A nanobody against a bacterial phytanoyl-CoA dioxygenase

Our target is a bacterial phytanoyl-CoA dioxygenase, with this sequence: MQEARADFEVVAAGDVARAVSLFHRDGFVLLADALTADQLQFARQGADRVVAEQTAAIALDKANRGYARYSFGQQIQHPEWTQLVDLPPVLDVVTAIWDSDDLTCSGGGGDYSLPGARIQHLHGDIGEFLHDPQGRTVTADLPTPFIVVNYPMVDFRRENGATRFIPCTQRNRQPPPKLEDEPEWMRQSIVRAPAGAALIRDVRTWHGGTANLSQETRVMTSVGYYAPWFRRPGVDPCIPRGLYEQLSERGQRWSQALVLDS

The nanobody we start from has this sequence: QVQLVESGGALVQPGGSLRLSCAASGFDSDELYTSWYRQAPGKEREWVAAIEAEGSETSYEDSVKGRFTISRDDARNTVYLQMNSLKPEDTAVYYCARLVRKDSRVQPYWGQGTQVTVSS

The two are predicted to dock like this:
Amino acid sequence: MQEARADFEVVAAGDVARAVSLFHRDGFVLLADALTADQLQFARQGADRVVAEQTAAIALDKANRGYARYSFGQQIQHPEWTQLVDLPPVLDVVTAIWDSDDLTCSGGGGDYSLPGARIQHLHGDIGEFLHDPQGRTVTADLPTPFIVVNYPMVDFRRENGATRFIPCTQRNRQPPPKLEDEPEWMRQSIVRAPAGAALIRDVRTWHGGTANLSQETRVMTSVGYYAPWFRRPGVDPCIPRGLYEQLSERGQRWSQALVLDS
Amino acid sequence: QVQLVESGGALVQPGGSLRLSCAASGFDSDELYTSWYRQAPGKEREWVAAIEAEGSETSYEDSVKGRFTISRDDARNTVYLQMNSLKPEDTAVYYCARLVRKDSRVQPYWGQGTQVTVSS
């Protein structure tokens, strides 16, 4: 039985080998200083705008991730998210994880929880999709198909609804336990991430938002990436051509499915 | 009209015990959580523990887990913080805070605080 950690290791930017090692071990890795101060401030401006708009329009009991818990939805078309497509400290790790730079950006958004949000059940972000009739191969047997990078916009703390992650679950064939059956250490397995870090994760790793017991909104943005062999429907063009052209050469290649013709 | 009143703060020796009370009155909205916070001189206020309004779910800051117990008495509309094995580091003003649902919003309320001093 694994004990809860006091804190997960925060890997220094540039230590790609260590980050890749932890990602393969745990199903996620926390990378320090992924955003510069200016990039973080700009990302926060975008996040704050959408939070204000959505909470004005959508009551807490109608929030789309449960009471007081919202998804940003697709935001990659806005420059505050588009800037996140190729952050070299982060994407150097992502490309090393796959040993390939032939990946696809699936879009960007994230989640936020307001004070009063309840704990979520543990889950992975994709279900079984191989459906092998002989039962020999399941989705958990695959190399990482889909990575999401989460960017905390505030410091994640125990009381403000920091996300919890259960290490070593990205390849687990069994479903996560129901909330009432969870051992105590799983409830306490939170990621204490400073604002401006990056949480690079296999989407199969068991995770869930914790209760927001504080008086502040816990905000994180995200960008998603598919392995070269993985695709899902719903990647629709949305990035204006002019903004797309400001991306790096590899950022343009990764985002080609998202760019509008004009 | 709406009030949270803390009591029970005192001077106590290291290793001692103390029970704080947070009495709530005038609330006509759904409680979500009641929490204890503390603030040592010259430090930022920090969260200590929380209890859900319904059910028995509790949460604790790592430094107090195993020593402090949060509980509630719904008949008296009071939340308690039992503090055992007190250390000089626990010296602070302790505040009770409650989050309530009011209409479609969450509204926080604070008490005035009670002083806990742990020293020889």
């Amino acid at each position: 039985m694994q004990e809860a950690r006091a804190d997960f290791e925060v890997v220094a930017a540039g230590d790609v080998a260590r980050a890749v090692s932890l990602f393969h071990r745990d199903g996620f890795v926390l990378l320090a200083d992924a955003l510069t101060a200016d990039q973080l401030q700009f990302a926060r401006q975008g996040a704050d705008r959408v939070v204000a708009e959505q909470t004005a329009a959508i009551a807490l009991d109608k929030a789309n991730r449960g009471y007081a818990r919202y998804s940003f939805g697709q935001q990659i078309q806005h420059p505050e998210w588009t800037q996140l497509v190729d952050l070299p400290p982060v994407l150097d790790v992502v490309t090393a994880i796959w040993d390939s730079d032939d990946l696809t950006c699936s879009g960007g958004g994230g989640d936020y929880s307001l004070p009063g949000a309840r704990i979520q059940h543990l889950h992975g972000d994709i279900g079984e999709f191989l459906h092998d009739p002989q039962g020999r191969t399941v989705t958990a047997d695959l190399p990482t198909p889909f990575i999401v990078v989460n960017y905390p916009m505030v410091d994640f703390r125990r009381e403000n609804g920091a996300t919890r992650f259960i290490p070593c679950t990205q390849r687990n064939r069994q479903p996560p336990p129901k909330l009432e059956d969870e051992p105590e250490w799983m409830r306490q397995s939170i990621v204490r991430a400073p604002a401006g870090a990056a949480l690079i994760r296999d989407v199969r790793t068991w995770h869930g938002g914790t209760a927001n017991l504080s008086q502040e909104t816990r905000v994180m943005t995200s960008v998603g990436y598919y392995a070269p062999w993985f695709r899902r429907p719903g990647v629709d063009p949305c990035i204006p051509r002019g903004l797309y052209e400001q991306l790096s050469e590899r950022g343009q290649r990764w985002s080609q499915a998202l760019v509008l013709d004009s | 009209q709406v009030q949270l009143v803390e009591s029970g703060g005192a001077l106590v020796q290291p290793g001692g015990s103390l029970r704080l009370s947070c009495a709530a009155s005038g609330f006509d909205s759904d409680e979500l959580y009641t929490s204890w916070y503390r603030q040592a001189p010259g430090k930022e206020r920090e969260w200590v523990a929380a209890i859900e309004a319904e059910g028995s779910e509790t949460s604790y800051e790592d430094s107090v887990k195993g020593r402090f117990t949060i509980s509630r008495d719904d008949a008296r509309n009071t939340v308690y913080l039992q503090m055992n094995s007190l250390k000089p580091e626990d010296t602070a003003v302790y505040y009770c805070a409650r989050l309530v649902r009011k209409d479609s919003r969450v509204q926080p309320y604070w008490g005035q605080g009670t002083q806990v001093t742990v020293s020889s």

The site consists mostly of target loops. In the starting model, with each chain numbered sequentially, the nanobody's Y33, W47 and A50 gather around target L213, while its E57 and D62 form salt bridges with target R187 and R192. From CDR3, R101 meets target Y67, V106 lies against target P115, and P108 joins framework W110 against target Q215.

Every structure and every mutation's effect here comes from computational prediction, with nothing measured. We compare each mutant with the parent, meaning the best design so far.

We begin with D30→K + R101→Y + S104→R, which is predicted to stabilize the complex. At binder position 101, tyrosine gives up arginine's hydrogen bond to target Y67, but still rests against that ring and now reaches target L60. An aromatic side chain plausibly suits these hydrophobic neighbours. R104 only grazes the target, as serine did, and K30 brings a positive charge near target R118, an unlikely benefit. We cannot separate the mutations' effects, and all three go into the new parent.

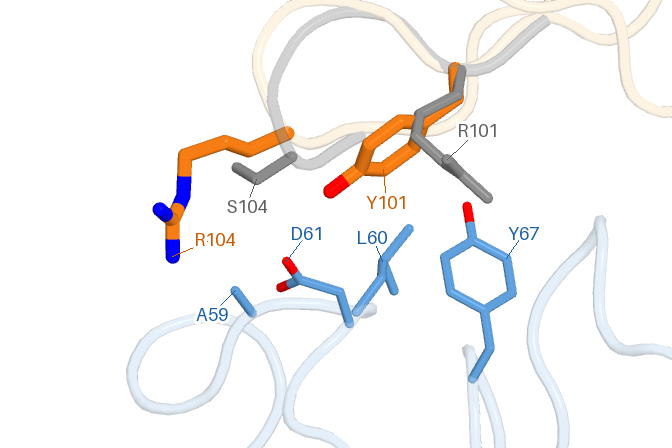
R101→Y and S104→R near target A59, L60, D61 and Y67, with old side chains gray, new ones orange and target residues blue. These views use one predicted model apiece and draw its polar contacts as dashes; the text goes by what most predictions agree on, which may be fewer bonds.

The mutant K30→A + S59→T + Y101→L + R104→F is expected to be a much weaker binder. It removes the like charge near target R118, but also the ring lying against target L60 and Y67. Losing that ring may be the problem, though the mutant cannot be placed reliably on the target, so its contacts are unknown. We keep the parent.

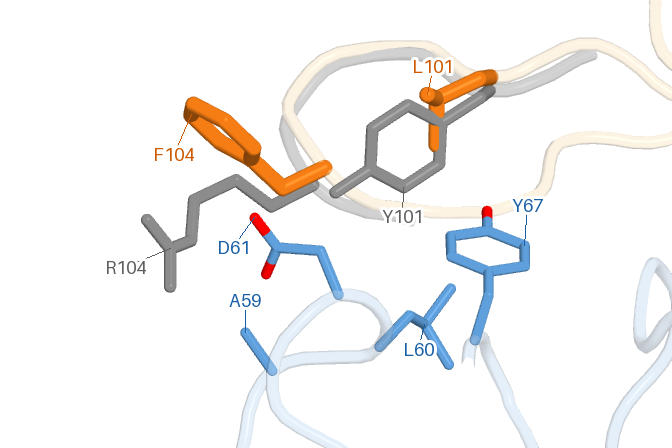
Y101→L and R104→F beside target A59, L60, D61 and Y67.

Next, K30→D + T34→W + G55→D is predicted to destabilize the complex, and we set it aside. On charge alone, aspartate should suit target R118 better than lysine does. Binder T34 and G55 have no consistent target contact in the parent, so perhaps a bulky tryptophan or the loss of a flexible glycine distorts the loops. There is no dependable model to check this against.

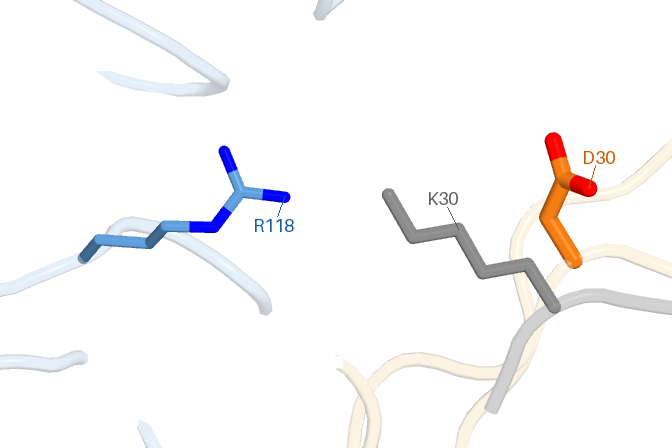
K30→D with target R118.

The single mutation L32→I is predicted to leave stability about the same. Either side chain at this CDR1 position only brushes target Y67 and G116, which fits a neutral result. The parent keeps its leucine.

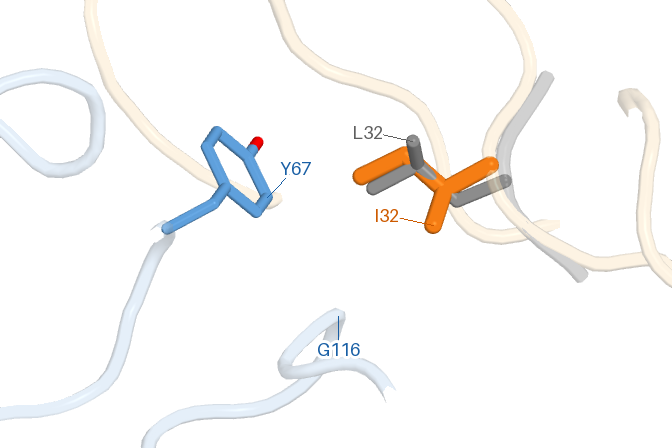
L32→I near target Y67 and G116.

With A50→Y + Y101→F, we expect a much weaker binder. In the parent, the small A50 of CDR2 sits against target L213, where a tyrosine may not fit. Phenylalanine at 101 keeps the ring and loses only the hydroxyl. Crowding is a reasonable guess, but the binding geometry is uncertain and either mutation could be responsible. Neither is kept.

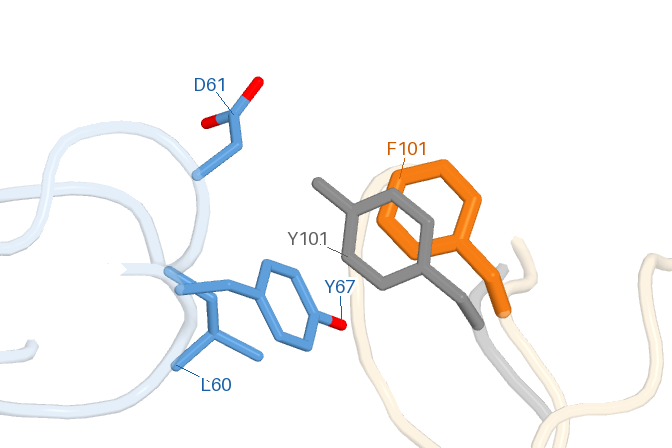
Y101→F, overlaid on the parent's pose, with target L60, D61 and Y67.

A50→D + S59→A + A97→V + P108→A is predicted to destabilize the complex greatly. Aspartate would put a charge beside the hydrophobic target L213, and the mutant also gives up the proline resting on target Q215. Binder S59 and A97 make only glancing contact in the parent. Without a trustworthy structure these remain suspicions, and the parent stands.

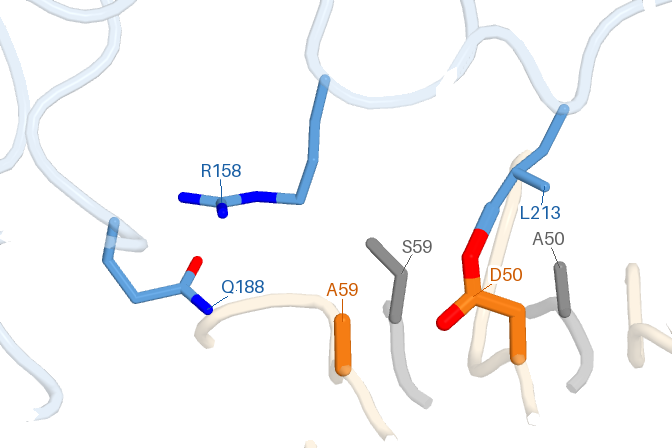
A50→D and S59→A with target R158, Q188 and L213.

Now take Y33→A + E52→D + E54→V + Q107→E, which is expected to be a stronger binder. In CDR1, Y33 lay against target G116 and L213 and hydrogen-bonded to the backbone of target A117. Alanine retains only L213. Binder D52 now skims that leucine, while V54 and E107 make no lasting contact.

Elsewhere, binder L32 settles against target P115, S35 hydrogen-bonds to the backbone of target L213, and E57 reaches target I119, although P108 leaves target Q215. Removing a large ring may let the nanobody reseat itself, but no mutant isolates that change. All four mutations carry forward.

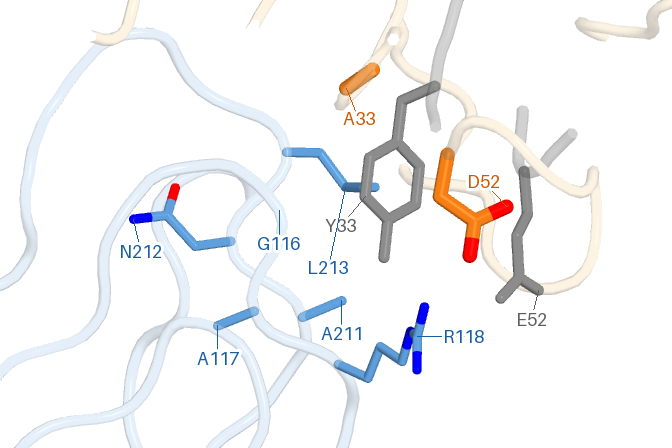
Y33→A and E52→D among target G116, A117, R118, A211, N212 and L213.

In CDR2, D52→G + E57→R is predicted to destabilize the complex severely. The parent's E57 lies against target I119 and A211 and pairs with target R187. Arginine would turn that attraction into repulsion, and glycine at 52 may loosen the loop. We infer this from the parent, since the mutant has no convincing bound arrangement, and we discard the pair.

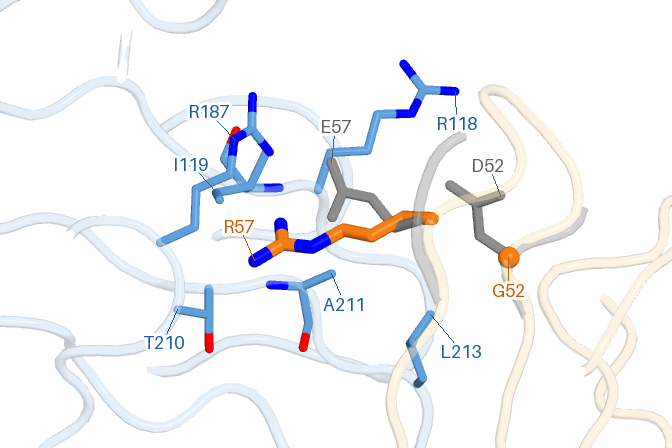
E57→R and D52→G, overlaid on the parent's pose, with target residues including I119, R187, A211 and L213.

In CDR3, R105→K + V106→A is predicted to stabilize the complex. Locally little changes: position 105 still has no regular partner, and alanine touches target P115 as valine did. However, binder Y101 gains a hydrogen bond to the backbone of P115, and W47 and P108 regain contact with target R158 and Q215. In exchange, binder S35, Y101 and R104 lose hydrogen bonds to the target backbone at L213, L60 and A57, respectively. A smaller residue at 106 may let the loop sit differently. This mutant becomes the parent.

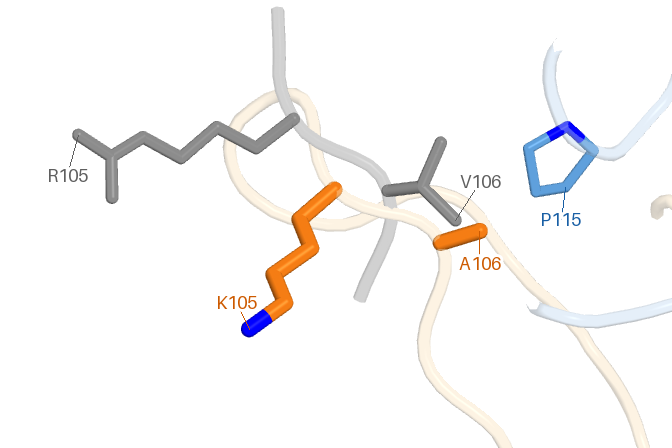
V106→A and R105→K with target P115.

On this parent, L32→I is expected to give a stronger binder, and it is retained. Leucine touched target P115 and G116. Isoleucine touches only P115, while the backbone of binder A106 gains a hydrogen bond to target Q215. Recall that this mutation was neutral when position 32 hardly reached the target. The side chain's shape probably matters more now that it presses on P115.

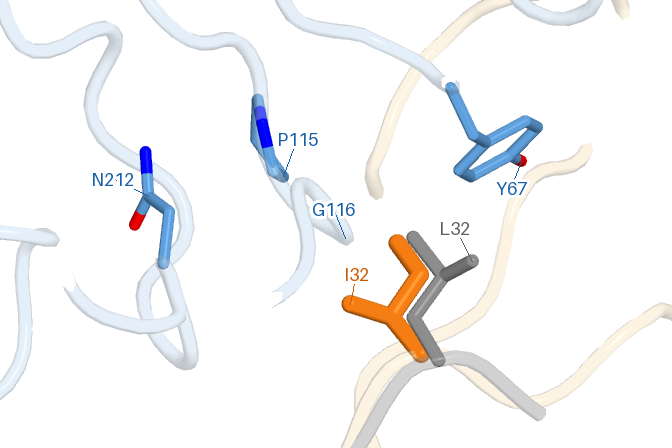
L32→I with target Y67, P115, G116 and N212.

S29→F + I32→V + K102→V + P108→K gives what is expected to be a far weaker binder. V32 still meets target P115, K108 still meets target Q215, and binder positions 29 and 102 have no persistent contact before or after. The contacts do not explain so large a loss. We stay with the parent.

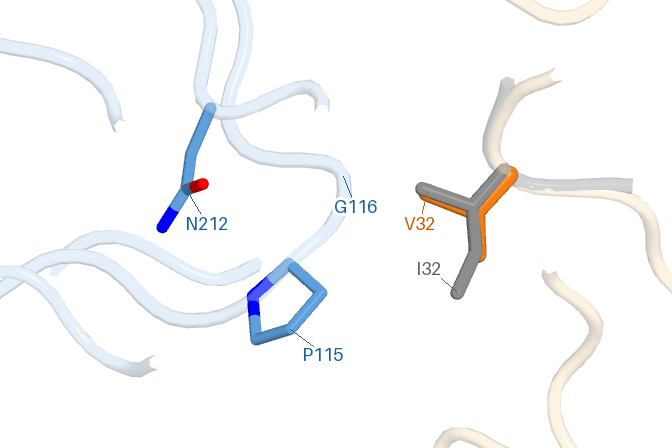
I32→V beside target P115, G116 and N212.

A33→K + S59→G + A106→Y is predicted to destabilize the complex sharply. The larger side chains actually reach more of the target: K33 adds target S214, and Y106 adds target L60 and L114 and a hydrogen bond to the backbone of P115. But position 106 loses its backbone bond to target Q215, and glycine loses the bond from S59 to the backbone of target R158. Binder W47 also leaves R158, L99 shifts from target S214 to P115, and E57's salt bridge with target R187 breaks. The added bulk may push the nanobody off these anchors, and we keep none of it.

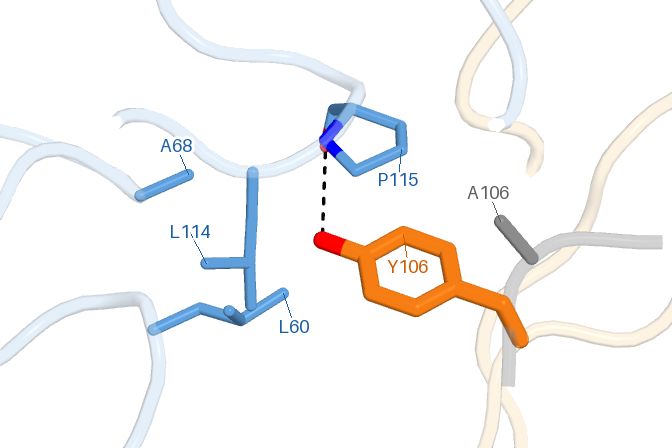
A106→Y with target L60, A68, L114 and P115.

P108→R alone is expected to bind about as well as the parent, and is not adopted. Arginine lies against target Q215 just as proline does. This tolerance suggests that lysine at 108 may not have been the main trouble in the earlier mutant.

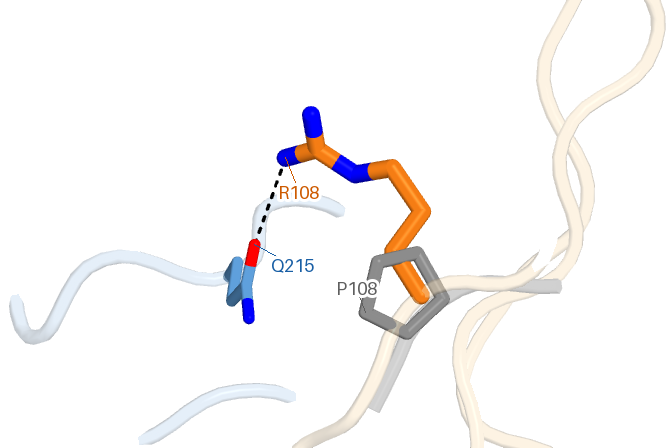
P108→R next to target Q215.

Y101→A is predicted to destabilize the complex greatly, so the tyrosine stays. In the parent it rests against target L60 and P115 and hydrogen-bonds to the backbone of P115, whereas alanine maintains no contact at all. Because this is a single mutation, we can assign the loss to this side chain, though we cannot divide it between ring and hydroxyl.

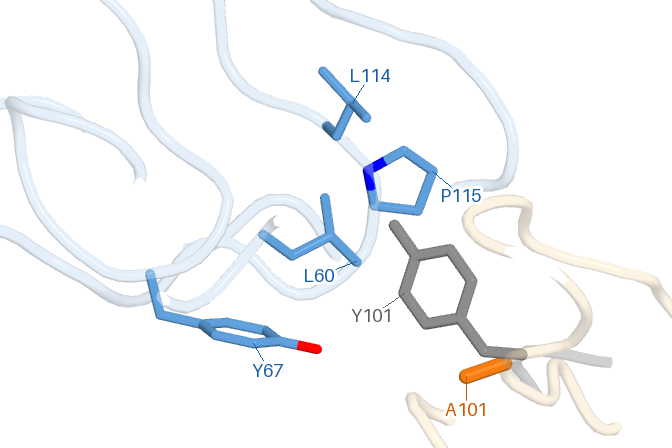
Y101→A with target L60, Y67, L114 and P115.

The best design overall is therefore the current parent, carrying D30→K + L32→I + Y33→A + E52→D + E54→V + R101→Y + S104→R + R105→K + V106→A + Q107→E. It is expected to be a much stronger binder than the starting nanobody, and its interface is modelled with confidence.

Here is its sequence: QVQLVESGGALVQPGGSLRLSCAASGFDSKEIATSWYRQAPGKEREWVAAIDAVGSETSYEDSVKGRFTISRDDARNTVYLQMNSLKPEDTAVYYCARLVYKDRKAEPYWGQGTQVTVSS

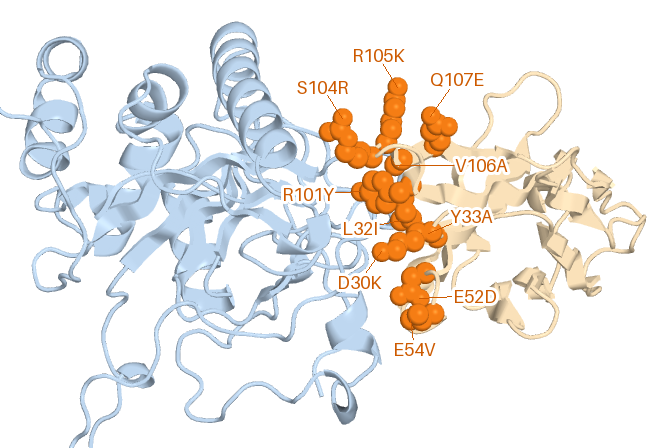
The whole final complex, with the target pale blue, the binder pale orange and side chains that differ from the start as orange spheres.

So what does this target want from a binder? Most clearly, the predictions favor tyrosine at binder position 101, offering a ring to target L60 and P115 and a hydrogen bond to the target backbone. Around P115 they also favor isoleucine at 32 and, on less direct evidence, alanine at 106. Against target L213 they favor small nonpolar residues at 33 and 50, although those positions only ever change alongside others.

For the target's arginines, the favored design supplies acids, with E57 facing target R187 and D62 facing target R158 and R192. Binder W47 and S59 also hold R158, while L99 and P108 line target Q215, where arginine can stand in for the proline. The predictions argue against removing the tyrosine at 101 and, more tentatively, against reversing the charge at 57, adding bulk or charge at 33 or 50, or placing a large ring at 106, even when the bigger residue touches more of the target.